# Antibody recognition of a bacterial SCP2 domain-containing protein

Target, a bacterial SCP2 domain-containing protein: MADQLVYLSAEWRDEAEKRLKAELEPEKMKRITSSMSNIYTQCPDGKDRYLFFGFRDGRLETLSVGEGEPPEAEFRITGAYDTFARISRAELGSQRALMTGKLKLKGNMVKALKLASIADRLNKVLSTIPASY

Starting antibody Fv, with heavy and light chains each numbered sequentially: VH: QVQLVQSGAEVKKPGASVKVSCKASGYTFTDYESHWVRQAPGQGLEWMGYIDPKDGDTKYNEKFRGKATMTSDTSASTAYMELSSLRSDDTAVYYCARIGDKDLALPYWGQGTTVTVSS VL: DIVMTQSPSTLSASVGDRVTITCKASQDVQNYVAWYQQKPGKAPKLLISDASTLQSGVPSRFSGSGSGTEFTLTISSLQPDDFATYFCQQVLSLPLTFGQGTKLEIK

Structure prediction before any mutation:
Amino acid sequence: MADQLVYLSAEWRDEAEKRLKAELEPEKMKRITSSMSNIYTQCPDGKDRYLFFGFRDGRLETLSVGEGEPPEAEFRITGAYDTFARISRAELGSQRALMTGKLKLKGNMVKALKLASIADRLNKVLSTIPASY
Amino acid sequence: QVQLVQSGAEVKKPGASVKVSCKASGYTFTDYESHWVRQAPGQGLEWMGYIDPKDGDTKYNEKFRGKATMTSDTSASTAYMELSSLRSDDTAVYYCARIGDKDLALPYWGQGTTVTVSS
Amino acid sequence: DIVMTQSPSTLSASVGDRVTITCKASQDVQNYVAWYQQKPGKAPKLLISDASTLQSGVPSRFSGSGSGTEFTLTISSLQPDDFATYFCQQVLSLPLTFGQGTKLEIK
């Protein structure tokens, strides 16, 4: 369909930021102040990419996409593009992906698992974006 | 709908091996780990391990390391578990199960395959 | 390995009774607990995930609660179809581990 946004494009990022800011409630995000860089390998175009989230007091402060080195983050998560795409479509949970080794984490694993429900809430919102992968 | 159909019951002598199959339908086989769970007669459930059909990666419960070998055939949408050097205490029902989407729960199960090891 | 300990091992009850089955984890598993029902000769059936989320097609008389290390499965009004063995399972980390089971019998 002509109205699908390409995953990780600037247009997708703009729509993602809009929906996350509108739909995530600080209390349900447990008023976290944290940051996460997702590093995509094996992207369809052959370029490694990143997606960065910054939260302050449960609210999305920064959302950025790019190539090369991501911003510094509390959690740095590396995985294949296809794995992240499934998580963004809410077809694979963050806990399952971490514990089965589909994602590699740099950061505190115990804390990351305790935040898994927050990550899944974030990805549920992202799954509402009409996107092509 | 998601369906897992296992191979039929087996009777084996000690020292033999057995290969149990689990044919999947109703979902993209390569998107989900296939898990194996054992239940000895009158006993509870024991998780044995899984195979990821996408790349053949396996994880085993340490208790079954060296006893069980998990494989898959993606063209047939079928997972396999082979038990080697069978002993009488390997007598059990063996289930395959598909992992859930979000966590490590097991929402879909095969009907079970009874393996009996007797002399 | 995370140990899941169920109580009681056997529970006798009548149709219409409210029953509660308890599961204790050897360490904090947050809300990552599933509950299964198993009838003789049949595979387990997933009833509840995430400690309290009822699976599709499961009657509303089943409910789950708890977090951390202590969890309960409650059946608010037993039906004949509910006499079975029930298992809890932690689903936080590998290896997956089940409780030893609770057999629910007709009184």

All structures and outcomes here are computed rather than measured, so every effect on binding is a prediction.

## The heavy-chain loops around target Arg86, Gly93 and Arg96

Binding-wise, the heavy D31G variant is predicted to be greatly impaired relative to the starting design. Heavy Asp31, in CDR-H1, rests against target Arg86 and hydrogen-bonds through its backbone to target Arg86 and Arg96. With glycine, the model finds no reliable binding arrangement. Glycine keeps the backbone groups, so the likely costs are the loss of an acidic side chain beside arginine and a more flexible loop.

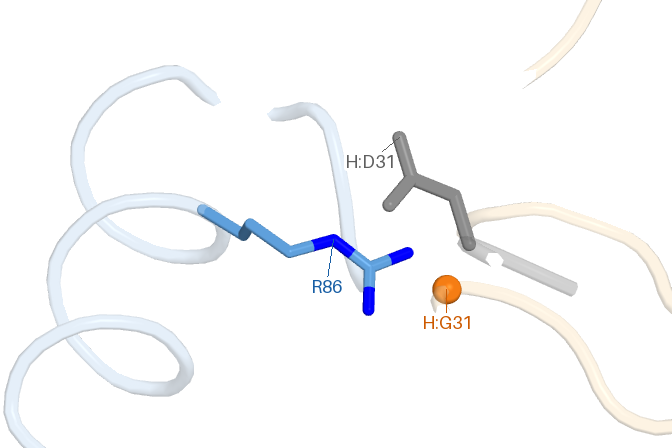
Heavy D31G beside target Arg86, with the old side chain in gray, the new residue in orange and the target in blue. These views use one predicted model apiece and draw its polar contacts as dashes; the text counts only contacts that most of the models share.

The heavy K102E variant gives a large predicted loss of affinity. Heavy Lys102, in CDR-H3, lies against target Gly93, whereas the glutamate variant cannot be placed with confidence. The charge reversal may be unwelcome near a target loop that carries the acidic Glu91.

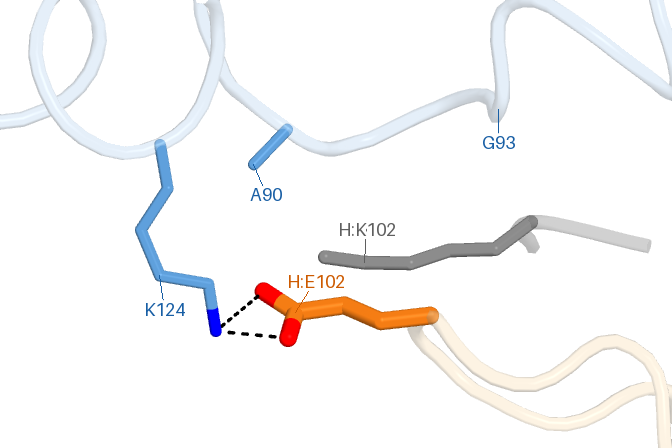
Heavy K102E with target Ala90, Gly93 and Lys124.

The modelled grip of the heavy D31Q variant loosens sharply. The aspartate's fit against target Arg86 gives way to an uncertain complex. Glutamine is polar but longer and uncharged, so this result and that for glycine suggest that the site prefers a short, negative side chain.

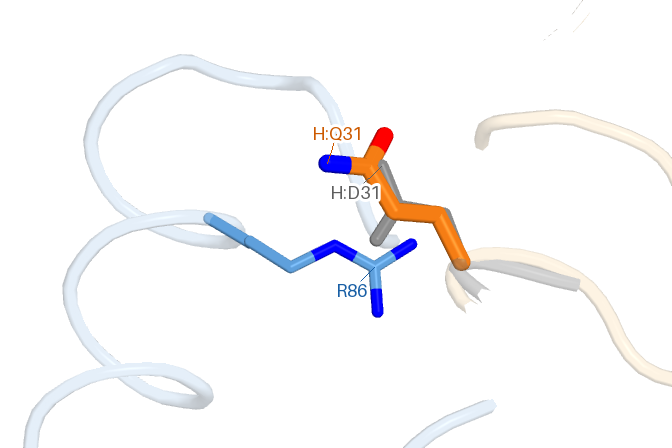
Heavy D31Q, overlaid on the earlier design's pose, beside target Arg86.

With heavy E33G, the binder's predicted hold on the target becomes far weaker. Heavy Glu33, in CDR-H1, forms salt bridges with target Arg96 and Lys102 and leans on target Thr100. Glycine has neither the charge nor the reach for these contacts, which probably explains why no dependable pose emerges.

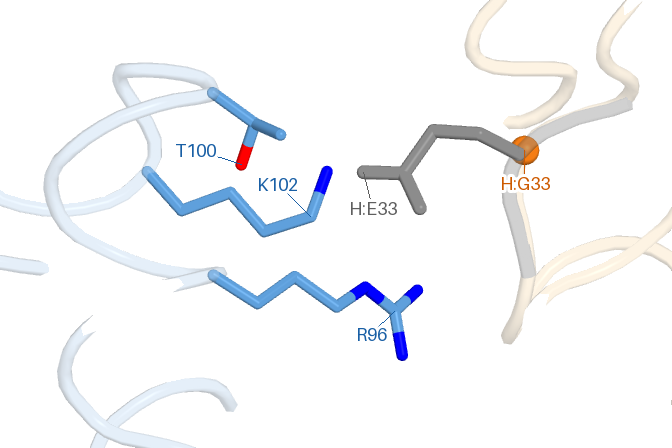
Heavy E33G, overlaid on the earlier pose, with target Arg96, Thr100 and Lys102.

## Where heavy and light chains meet the helix at target Gln95

Binding is predicted to be severely impaired in the variant combining heavy L104Y and light Y32H. In the starting design, heavy Leu104 of CDR-H3 sits against target Arg96, and light Tyr32 of CDR-L1 against target Gln95. The variant has no well-defined pose. A bulkier heavy-chain residue could crowd the helix and a smaller light-chain ring could cover it less well, but this pair does not separate the effects.

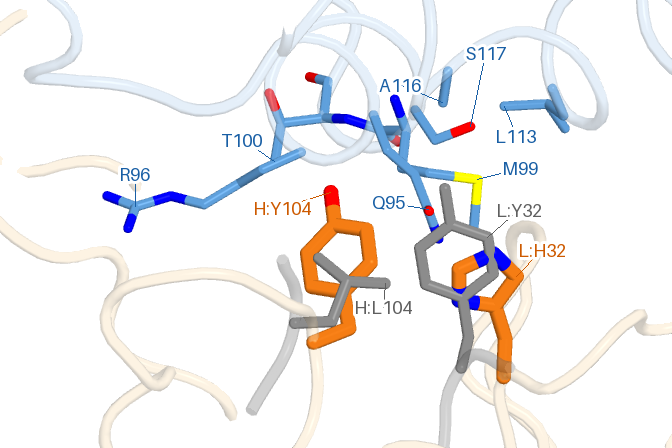
Heavy L104Y and light Y32H among target residues including Gln95, Arg96, Met99 and Leu113.

Pairing heavy L104H with light L92F brings a predicted loss of affinity, though a less drastic one. Light Leu92, in CDR-L3, hydrogen-bonds to target Gln95 through its backbone, which phenylalanine could in principle also do. Histidine puts a polar ring where heavy Leu104 meets target Arg96. The new complex is too uncertain to show which change matters.

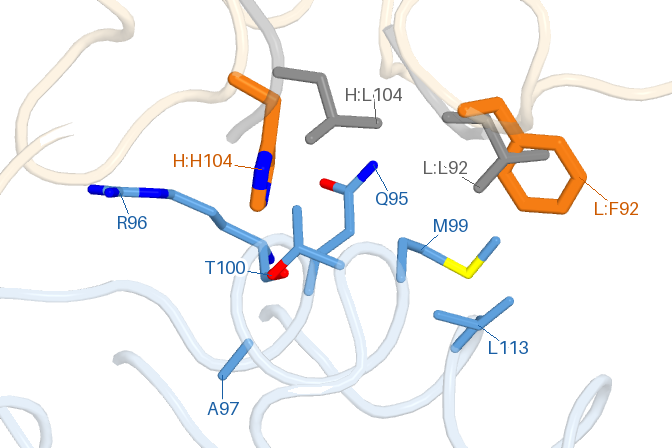
Heavy L104H and light L92F, overlaid on the earlier pose, near target Gln95, Arg96, Met99 and Leu113.

The grip of the variant carrying heavy L104K and light L92Y is expected to loosen greatly. The same contacts with target Arg96 and Gln95 are at stake, and again the antibody has no settled placement. Lysine would bring positive charge against an arginine, a plausible penalty, although the larger tyrosine may contribute.

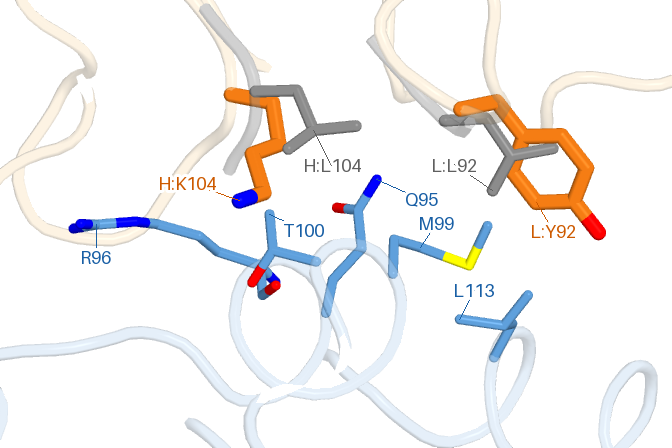
Heavy L104K and light L92Y, overlaid on the earlier pose, near target Gln95, Arg96, Met99 and Leu113.

With heavy D103Q, the computed hold slackens markedly. Heavy Asp103, in CDR-H3, only grazes target Gln95 and Arg96, yet the glutamine variant lacks a reliable pose. Such light contact does not explain the loss. The aspartate may help shape the loop or offset nearby positive charge.

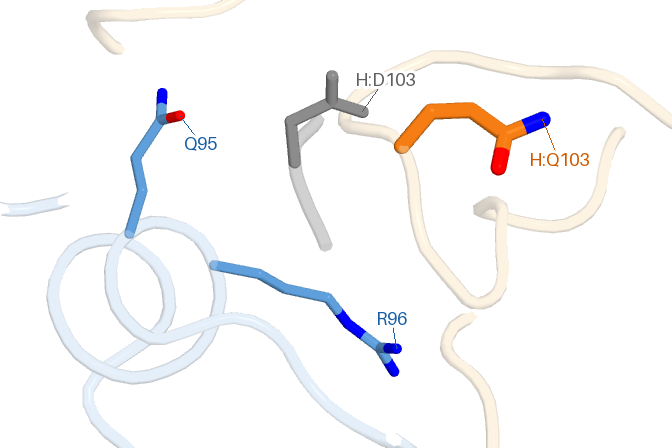
Heavy D103Q, overlaid on the earlier pose, with target Gln95 and Arg96.

Predicted binding is strongly impaired when heavy D31K accompanies light S93M. Heavy Asp31 lies against target Arg86, while light Ser93 of CDR-L3 merely brushes target Met99, and the contacts of their replacements cannot be assigned. Repulsion between lysine and arginine would fit the other results at heavy position 31, but the methionine's share is unknown. The starting design remains the running best.

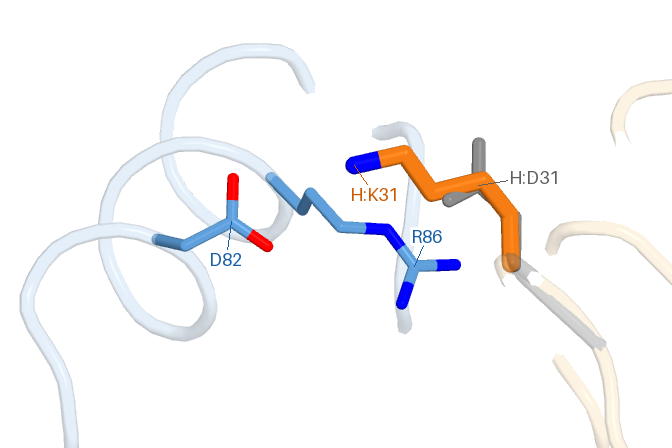
Heavy D31K, overlaid on the earlier pose, with target Asp82 and Arg86.

## CDR-H3 and the target loop from Ala90 to Gly93

The variant with heavy D101V and heavy A105S, both in CDR-H3, gives a large predicted gain in affinity and becomes the running best. Heavy Asp101 makes a backbone-to-backbone hydrogen bond with target Gly93. Valine keeps it, settles against target Glu91 and adds a hydrogen bond from its backbone to target Arg96. Heavy position 105 makes no lasting target contact as either alanine or serine. Elsewhere, the backbones of heavy Lys102 and target Arg96 now hydrogen-bond, and light Leu92 meets target Leu113.

Removing a negative charge near target Glu91 may let the loop seat more closely, and valine favors the extended conformations suited to backbone pairing. Serine could also influence the loop's shape, so the gain belongs to the pair, and both are carried forward.

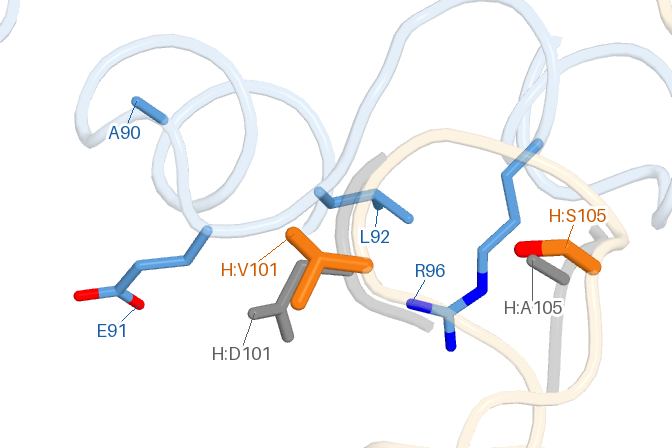
Heavy D101V and A105S with target Ala90, Glu91, Leu92 and Arg96.

The modelled grip of the heavy V101Y variant loosens relative to this new running best. Tyrosine preserves the backbone bonds to target Gly93 and Arg96 but lies against target Ala90 and Leu92 instead of Glu91. Heavy Asp31 also loses its packing against target Arg86, suggesting that the large ring is accommodated at a cost to the neighboring loop.

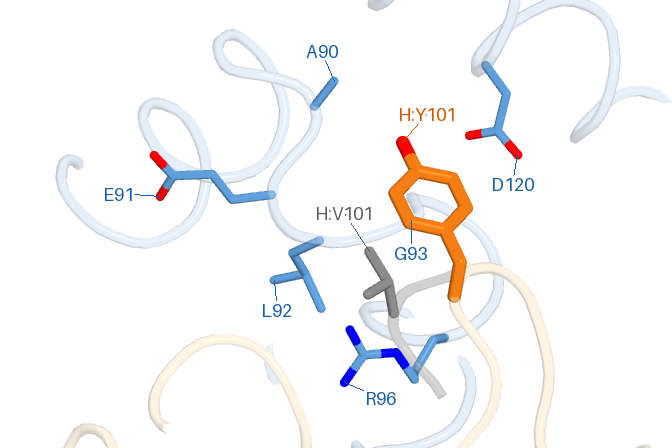
Heavy V101Y with target Ala90 through Gly93, Arg96 and Asp120.

With heavy V101I and light L92M, the predicted hold is much looser. Heavy Val101 fits against the target loop, and light Leu92 touches target Leu113 while bonding to target Gln95. Although both replacements are hydrophobic, no trustworthy pose results. Exact shape seems to matter at one or both sites.

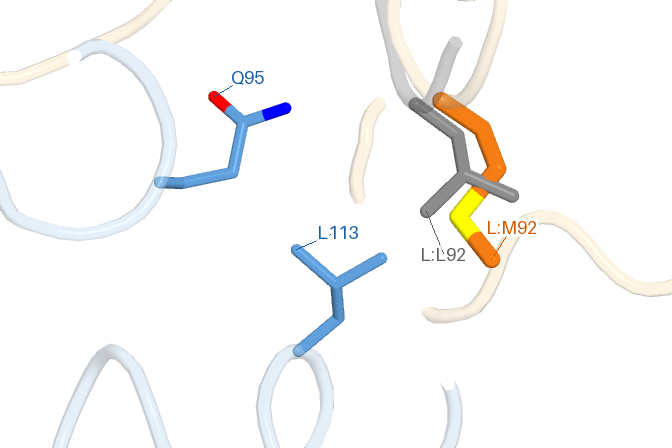
Light L92M, overlaid on the earlier pose, with target Gln95 and Leu113.

Binding-wise, the heavy D103P variant is predicted to be badly impaired. The aspartate still only skims target Gln95 and Arg96, and proline leaves the complex unresolved. Proline restricts the backbone, but because glutamine also fares poorly, the simpler inference is that aspartate itself supports the loop's binding conformation.

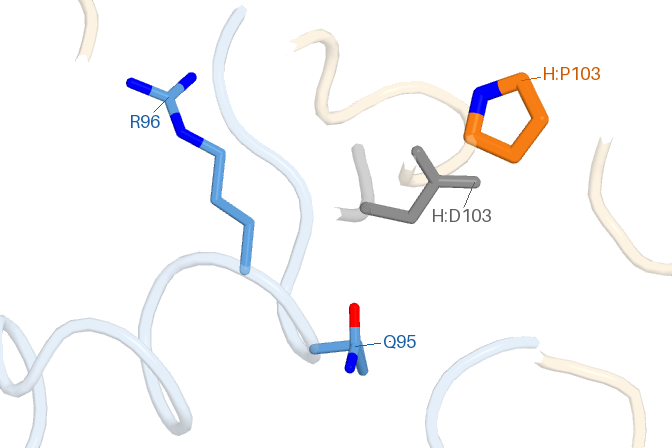
Heavy D103P, overlaid on the earlier pose, with target Gln95 and Arg96.

## The rim at CDR-H2 and CDR-L1

The heavy D57N variant yields a predicted affinity gain and becomes the running best. Heavy Asp57, in CDR-H2, has no persistent target contact, while asparagine lightly touches target Thr100. A salt bridge also appears between heavy Lys54 and target Asp82. Removing the charge with little change in size may free that lysine to face the target, although the link is tentative.

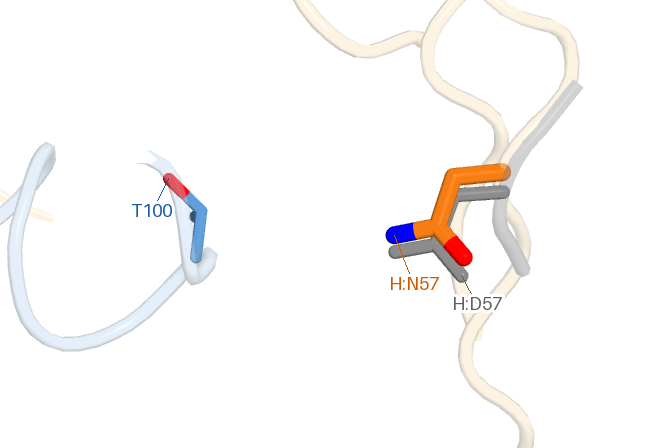
Heavy D57N beside target Thr100.

The predicted grip of the light N31D variant neither tightens nor loosens appreciably, and the substitution is not kept. Neither asparagine nor aspartate at this CDR-L1 position engages the target steadily, so the added charge probably sits too far away to matter.

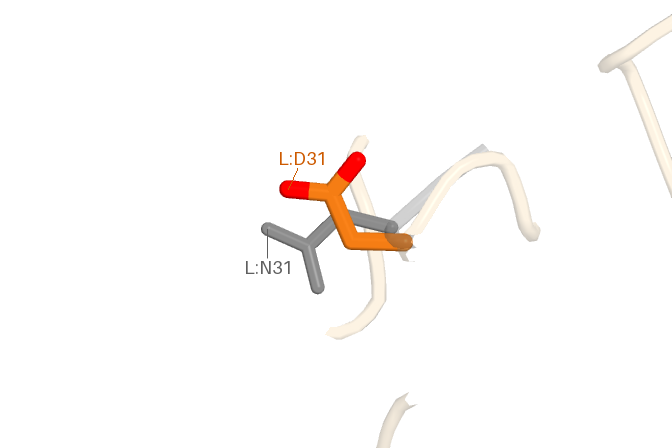
Light N31D, with no target residue close enough to be drawn.

## CDR-H3 side chains against target Arg96

With heavy I99T, the computed hold tightens, and this variant becomes the running best. Isoleucine and threonine both lie against target Arg96, so the contacts do not explain the gain. Threonine keeps a branched shape while being smaller and more polar, which may suit a charged neighbor. The salt bridge from heavy Lys54 to target Asp82 disappears, suggesting that it is dispensable.

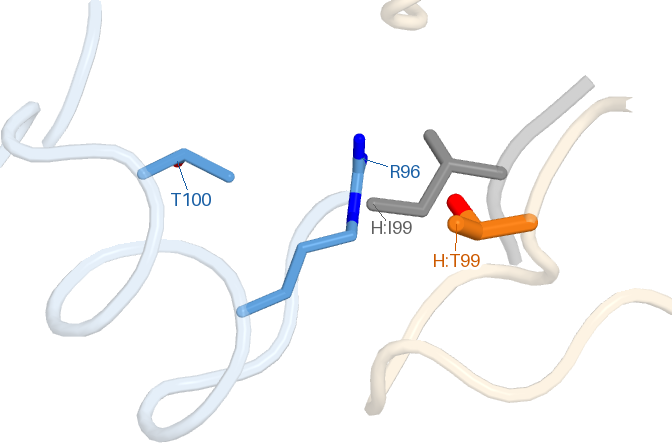
Heavy I99T with target Arg96 and Thr100.

Binding is predicted to be greatly impaired by heavy L104Y alone. In the running best, heavy Leu104 nestles against target Arg96 and Met99, while tyrosine leaves no credible pose. This substitution is therefore damaging here even without its earlier partner, light Y32H. Together with the histidine and lysine pairs, it suggests a site that prefers a moderately sized aliphatic side chain.

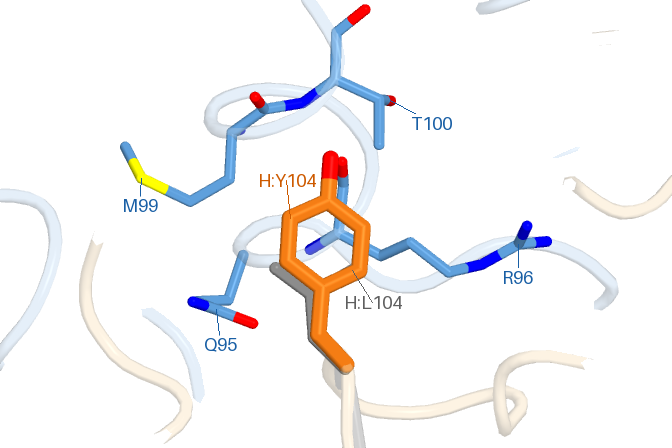
Heavy L104Y, overlaid on the earlier pose, with target Gln95, Arg96, Met99 and Thr100.

## The interface as a whole

The best design overall carries heavy D57N, I99T, D101V and A105S with an unchanged light chain, and it is predicted to bind far better than the starting design.

Its sequence: VH: QVQLVQSGAEVKKPGASVKVSCKASGYTFTDYESHWVRQAPGQGLEWMGYIDPKDGNTKYNEKFRGKATMTSDTSASTAYMELSSLRSDDTAVYYCARTGVKDLSLPYWGQGTTVTVSS VL: DIVMTQSPSTLSASVGDRVTITCKASQDVQNYVAWYQQKPGKAPKLLISDASTLQSGVPSRFSGSGSGTEFTLTISSLQPDDFATYFCQQVLSLPLTFGQGTKLEIK

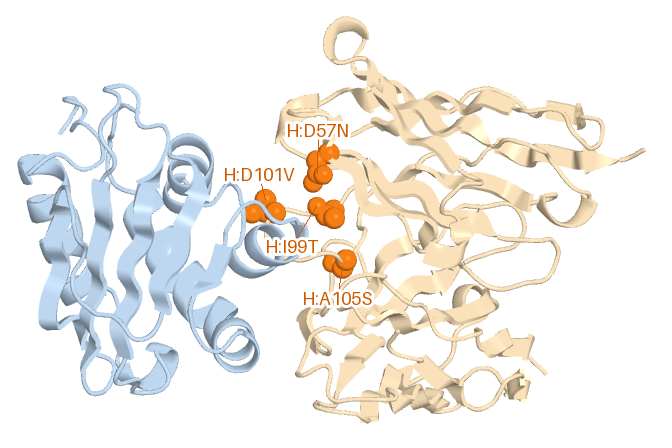
The final complex, with the target in pale blue, the binder in pale orange and the side chains that differ from the start as orange spheres.

The predictions favor a binder that surrounds target Arg96. In the confidently modelled final complex, heavy Glu33 pairs with its charge, heavy Tyr32, Thr99 and Leu104 lie against it, and the backbones of heavy Val101 and Lys102 hydrogen-bond to it. Heavy Glu33 and Asp52 form salt bridges with target Lys102, while heavy Asp31 meets target Arg86. Light Val91 and Leu92 offer their backbones to target Gln95, and light Gln30, Tyr32 and Leu92 cover target Leu113.

On the heavy chain, the favored side chains are acidic at 31, 33 and 103, neutral and polar at 57 and 99, lysine at 102 and leucine at 104. Compact valine is favored at 101, in the company of serine at 105. The predictions argue against removing those acids, reversing the charge at heavy 102, or placing a large ring at heavy 101 or 104. They also support keeping light Tyr32 and Leu92, though the evidence there comes only from paired substitutions.